# A minibinder interface on Shigella flexneri tRNA-specific adenosine deaminase

The surface this binder covers on tRNA-specific adenosine deaminase from Shigella flexneri consists of a pocket lined mostly by loops, a lysine-bearing loop beside it, and a C-terminal helix rich in basic residues. The binder is a helical protein of 93 residues.

Target sequence: MSEVEFSHEYWMRHALTLAKRAWDEREVPVGAVLVHNNRVIGEGWNRPIGRHDPTAHAEIMALRQGGLVMQNYRLIDATLYVTLEPCVMCAGAMIHSRIGRVVFGARDAKTGAAGSLMDVLHHPGMNHRVEITEGILADECAALLSDFFRMRRQEIKAQKKAQSSTD

Starting binder: QTLREALEDVMANVSGSGTADGRALFGRFVVRDLEADVELDTGGPIESISFDEIEDDLLDIMRDRYEIRGMDPSDEEVRNFRRRMEALRRRFQ

The two are predicted to dock like this:
Amino acid sequence: MSEVEFSHEYWMRHALTLAKRAWDEREVPVGAVLVHNNRVIGEGWNRPIGRHDPTAHAEIMALRQGGLVMQNYRLIDATLYVTLEPCVMCAGAMIHSRIGRVVFGARDAKTGAAGSLMDVLHHPGMNHRVEITEGILADECAALLSDFFRMRRQEIKAQKKAQSSTD
Amino acid sequence: QTLREALEDVMANVSGSGTADGRALFGRFVVRDLEADVELDTGGPIESISFDEIEDDLLDIMRDRYEIRGMDPSDEEVRNFRRRMEALRRRFQ
């Protein structure tokens, strides 16, 4: 049986489209897609502000959908694509879900738990190993985040100038 | 080392990224209270900015980078940043 196997870049571009949905909702633009046997089983985008939920990260949303689709909280042999290096919370969720691999775009120097701040996924005390592929469309993923925060900083400066002018 | 290069080093530290964000932040400014320039070759007008304004902008960038995942920098990290900026001010006075 011959099937087209999609590249890591193909799936990361899908994750980027989900990140842009977060941007449209004025959320930090992080997107995730969970793939099993070359099919999407979960999609997620960052929404902690709109959901009033500190756990509403793109990865968590995608993993929860995957659990419902597979009717199993263990998502063996699934690959999670995410535009940003996972934090400690999401790395822990990946281990609990028993996914085989995380593929991420940009590093997160301040909070990343897949090699930047710390490495939760490969900590020797863990009883499951999630393989890591990094740097897929890294520049695009990083630019989306930088553009979002630059825009927000400019909006804040403009609001301060407008307030000073009306006084 | 120029003031621009020193500020780009601080930017890389606070953001965890390369110098591109630093150039976007400082590329068209004259730093009034140090009588020094931070220039980017963009062809746009040069704006005047105080060193205190630069420090506040860099701190905002640090906070943004933690906010990506809903965190804040620690009080110690902010204090270390402030000390580094004060040392930089003295160096270029």

All structures and binding effects here are computed predictions, with no experimental measurements behind them. Each step is compared with the current lead, initially the starting design.

## The pocket and its flanks

The first step assesses the N13D+G16I variant, which is predicted to bind about as strongly as the current lead. In binder helix 1, Asn13 makes a backbone hydrogen bond to target Lys110, whereas Asp13 has no steady partner. Binder loop residue Gly16 only grazes target Ala109, while Ile16 rests against Lys110. The binder shifts, gaining hydrogen bonds to target Arg107 and Ser116 but losing contacts with Val28, Glu85 and Lys157. These changes may cancel, and neither substitution is kept.

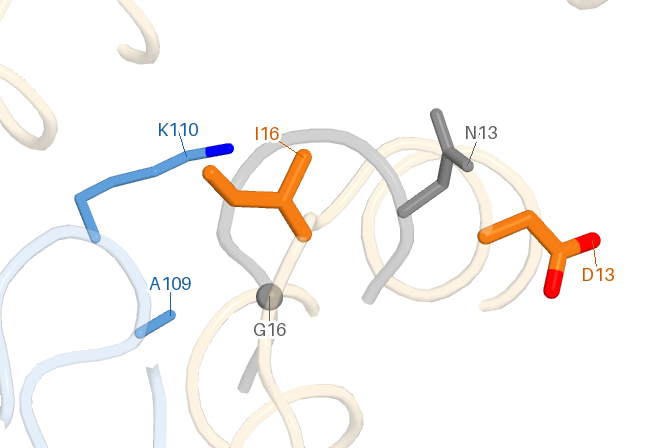
N13D+G16I near target Ala109 and Lys110, with the old binder laid onto the new pose, old side chains gray, new ones orange and target residues blue. Only one of the repeated predictions is pictured each time, with dashes for its possible hydrogen bonds; the description keeps to bonds found in a majority of the models.

R69K is a predicted loss for binding. Arg69, on binder helix 3, reaches into the target pocket, forming a salt bridge with Glu59, hydrogen bonding to His57 and the Glu85 backbone, and lying against Leu84, Cys87 and Thr111. The lysine variant cannot be placed reliably. Lysine keeps the charge but lacks arginine's broad, flat array of hydrogen bond donors, which suggests that charge alone is insufficient.

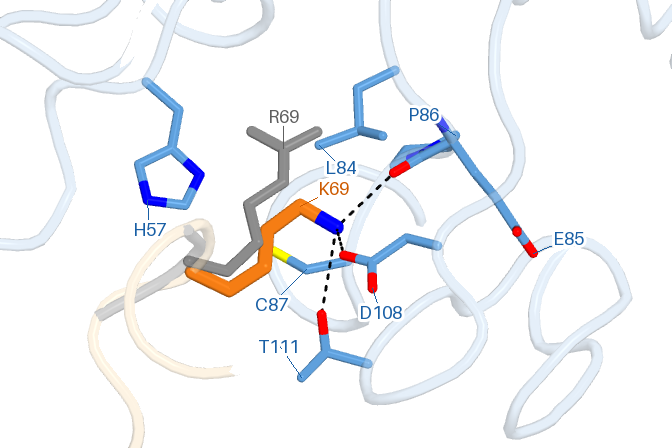
R69K at the target pocket, including His57, Glu85 and Thr111.

With I61Q, predicted binding gets worse. Both side chains lie against target Arg153 from binder helix 3, but polar glutamine may be a poorer partner for the hydrocarbon part of that arginine. Elsewhere, salt bridges to target Lys110 and Lys157 disappear, and binder Arg23 pairs with target Asp147 while approaching the like charge of Arg150.

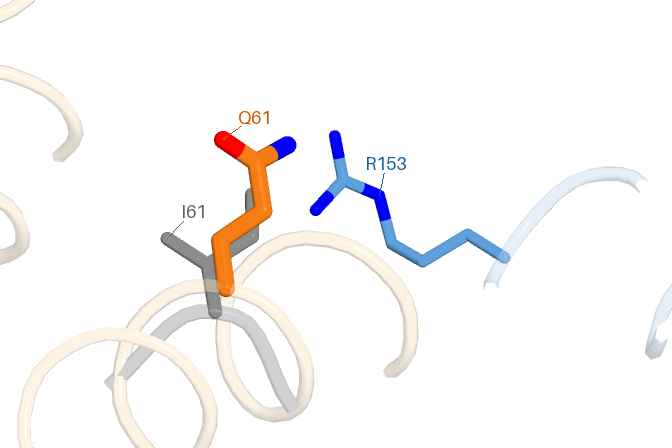
I61Q beside target Arg153.

After D64W+R65Y, modelled binding deteriorates sharply. In binder helix 3, Asp64 touches target Phe149 and pairs with Arg152 and Arg153, while binder Arg65 only brushes target Asp108 and Lys110. The variant has no dependable pose. Replacing an acid between two arginines with a bulky ring is a plausible cause, but the two substitutions are not tested separately.

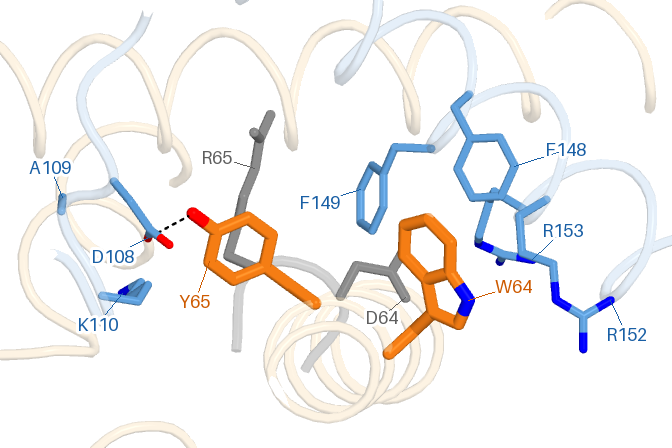
D64W+R65Y with target Asp108, Lys110, Phe149, Arg152 and Arg153.

Following G16P+I54M, the binder is expected to bind more weakly. Its Gly16 has little contact with target Ala109, its helix 3 residue Ile54 has no steady target partner, and the variant's placement is uncertain. Proline may restrict a loop that needs glycine's flexibility, although an effect of Met54 cannot be excluded.

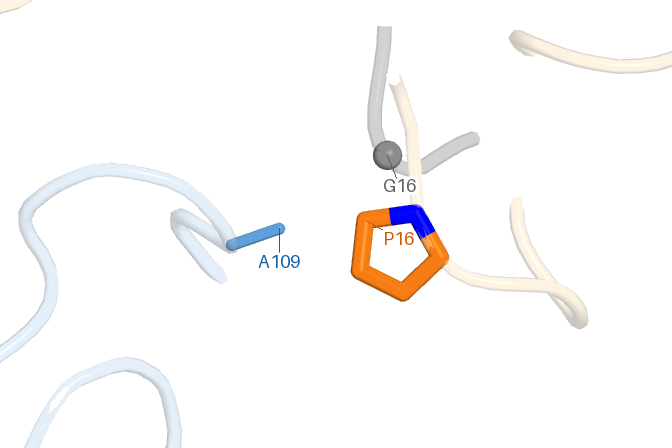
G16P beside target Ala109.

The next step assesses R69S, and the variant is predicted to bind less strongly than the current lead. Binder Ser69 touches and hydrogen bonds to target Thr111, but loses arginine's contacts with His57, Glu59, Leu84, Glu85 and Cys87. Serine is probably too short to span the pocket, and new packing elsewhere, including against target Ser146 and Arg150, does not appear to compensate.

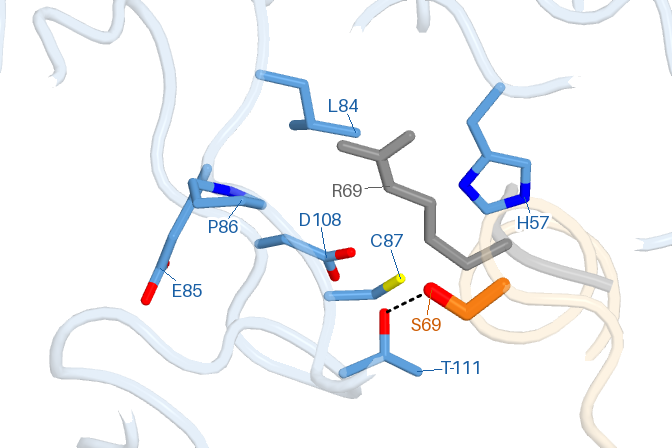
R69S with target His57, Glu85, Cys87 and Thr111.

R69Q is roughly binding-neutral in the prediction. Binder Gln69 gives up the salt bridge to target Glu59, but preserves the hydrogen bonds to His57 and the Glu85 backbone and adds one to Asp108. Taken with lysine and serine, this suggests that reach and hydrogen bond geometry matter more than positive charge. The current lead retains Arg69.

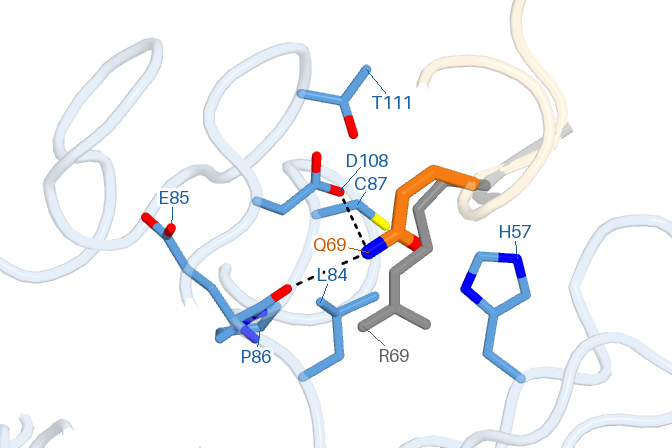
R69Q with target His57, Glu85, Asp108 and Thr111.

When it comes to G16L, predicted binding gets worse. Binder Gly16 has only a glancing contact with target Ala109 to lose, and the leucine variant yields no trustworthy pose, so contacts do not explain the result. Bulk alone is an incomplete explanation, since isoleucine is tolerated here alongside N13D.

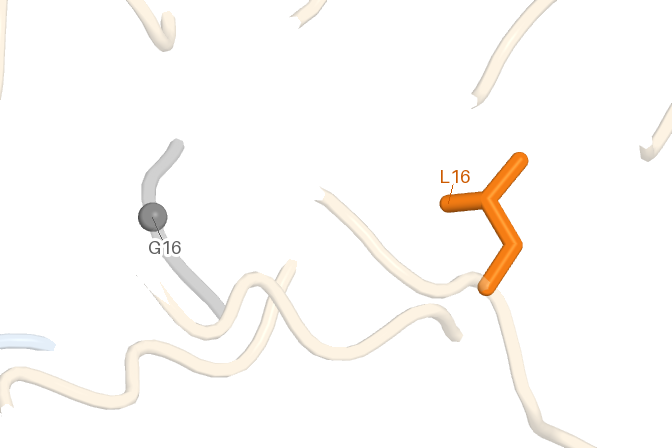
G16L, with the old binder laid onto the new pose and no target residue near enough to draw.

## The C-terminal helix and the loops beside the pocket

After I68M, computed binding remains comparable. Ile68 of binder helix 3 makes hydrophobic contact with target Val28 and Phe149. The variant adopts a different pose, in which its Met68 meets target His36 and Met70. The result therefore does not show that methionine suits the original patch, and Ile68 stays.

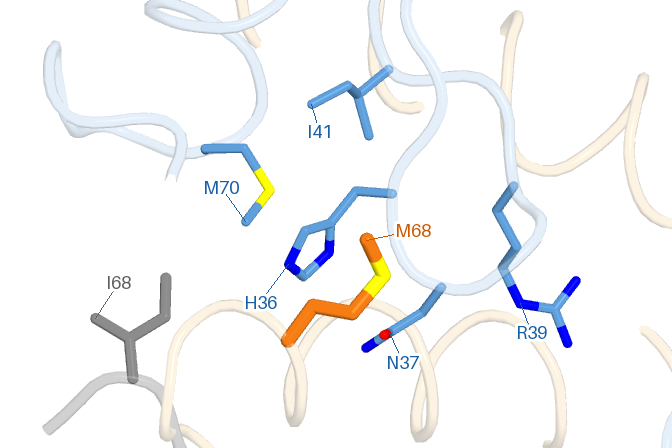
I68M near target His36 and Met70, with the old binder laid onto the new pose.

Following D64E, the binder is predicted to bind slightly more strongly. Binder Glu64 keeps the contact with target Phe149 and the salt bridge to Arg153, and now also lies along Arg153, though the bridge to Arg152 is gone. The extra methylene may improve packing while preserving a charge suited to this basic helix. Binder Tyr66 also gains contact with target Thr111, and binder Arg69 a hydrogen bond to the target Leu84 backbone. This variant becomes the current lead.

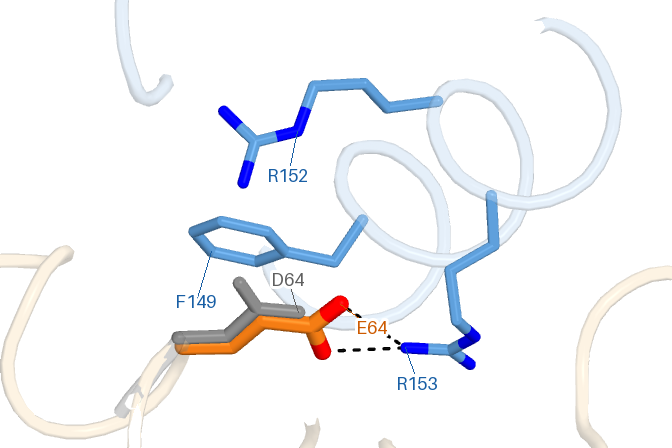
D64E with target Phe149, Arg152 and Arg153.

The D21E+A24E variant is assessed next, and it is predicted to bind far more strongly than the current lead. Both positions are in binder helix 2. Asp21, paired with target Arg150 in the starting design, has no steady partner in the D64E background, whereas the longer Glu21 forms a salt bridge with target Arg107. Binder Ala24 skims target Arg150, and Glu24 makes no lasting contact.

The pose shifts, and binder loop residue Thr19 now hydrogen bonds to the backbone of target Gly115 and Ser116. Binder Asn13 loses its bond to target Lys110, and the contacts that binder Tyr66 and Arg69 gained in the previous step lapse. The new salt bridge and loop bonds plausibly outweigh these losses, but neither substitution can be credited alone. Both are carried forward.

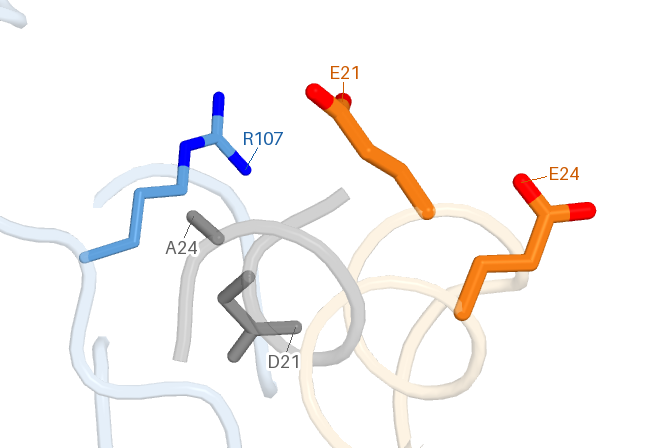
D21E+A24E with target Arg107, the old binder laid onto the new pose.

T19F is a large predicted loss for binding. Binder Phe19 settles against target Leu84, Ala142 and Leu145, giving up threonine's hydrogen bonds to Gly115 and Ser116. The binder shifts, separating its Glu21 and Leu25 from target Arg107 and its Phe26 from target Ala109. Hydrophobic packing seems a poor exchange for polar contacts that may hold this region in register.

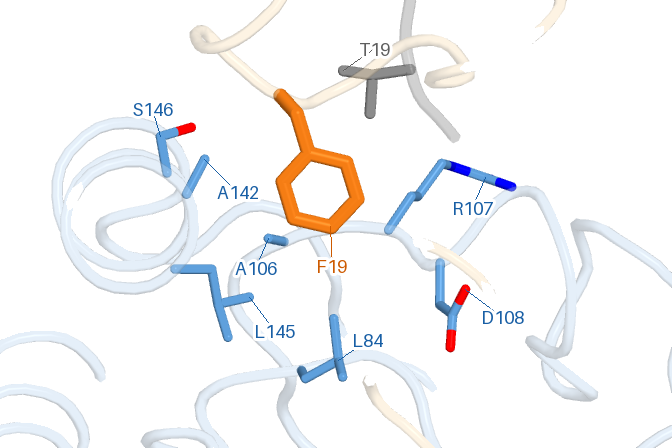
T19F with target Leu84, Arg107, Ala142 and Leu145, the old binder laid onto the new pose.

With T19N, modelled binding gets worse. Binder Asn19 retains a hydrogen bond to target Gly115 and the backbone-to-backbone bond with Ser116, but lacks threonine's side-chain bond to the Ser116 backbone. Binder Phe29 also leaves target Ala109 and binder Arg69 loses a salt bridge to target Asp108, although binder Asp33 gains one with target Arg150. Threonine's compact hydroxyl side chain probably fits better than an amide.

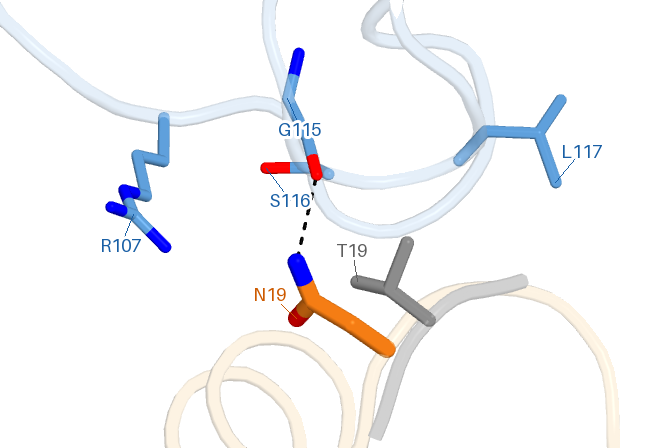
T19N with target Arg107, Gly115, Ser116 and Leu117.

## The far end of the basic helix

After D60T, predicted binding improves slightly. Asp60 in binder helix 3 has no steady target contact, while Thr60 rests against target Arg153. Its methyl group may offer a small packing surface where the acid found no salt bridge. The substitution joins the current lead.

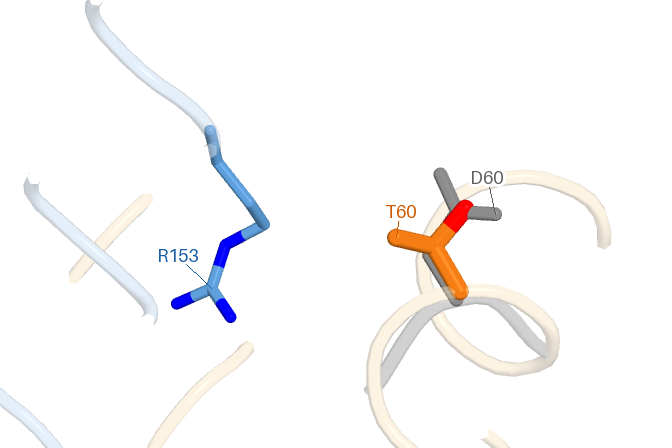
D60T beside target Arg153.

Following D41E, the binder is expected to bind about as strongly as before. Either acid at this binder helix 2 position pairs with target Lys157, and the variant loses the contact between binder Ile61 and target Arg153. Extra length seems to add little when aspartate already reaches its partner, and Asp41 stays.

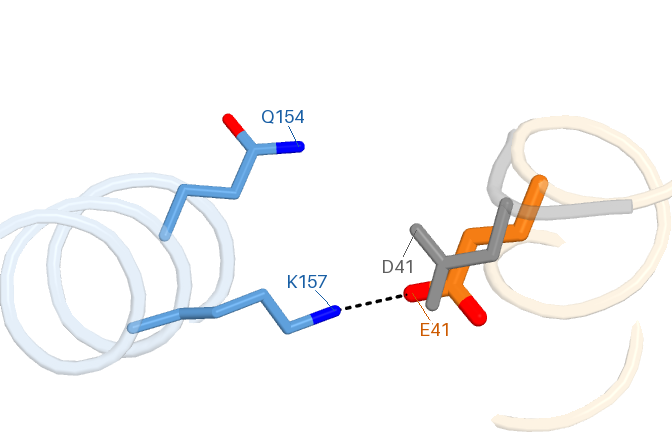
D41E with target Gln154 and Lys157.

## The interface as a whole

The best design carries D21E+A24E+D60T+D64E. It is predicted to bind far better than the starting design, with a confidently modelled interface.

Final binder: QTLREALEDVMANVSGSGTAEGRELFGRFVVRDLEADVELDTGGPIESISFDEIEDDLLTIMRERYEIRGMDPSDEEVRNFRRRMEALRRRFQ

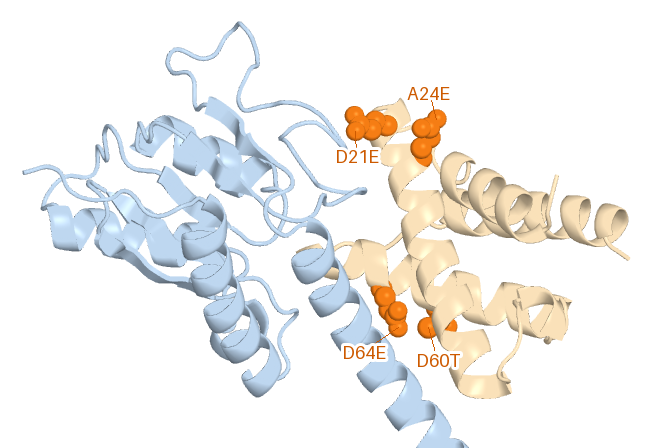
The final complex, with the target pale blue, the binder pale orange and side chains that differ from the start shown as orange spheres.

In the target pocket, the predictions favor a long side chain at binder position 69, arginine or glutamine, that hydrogen bonds to target His57 and the Glu85 backbone. At the neighbouring loops, they favor binder Thr19 against the backbone of target Gly115 and Ser116, and the binder's Glu21 and Glu24 as a pair, with Glu21 reaching target Arg107.

Along the target's basic helix, the favored design mixes acids with packing. Binder Asp37, Asp41, Glu64 and Glu67 meet the positive charges, binder Thr60 and Ile61 lie against target Arg153, and binder Ile68 covers target Val28 and Phe149. In the binder, the predictions argue against lysine or serine at 69, phenylalanine or asparagine at 19, glutamine at 61, leucine at 16, and the combinations G16P+I54M and D64W+R65Y.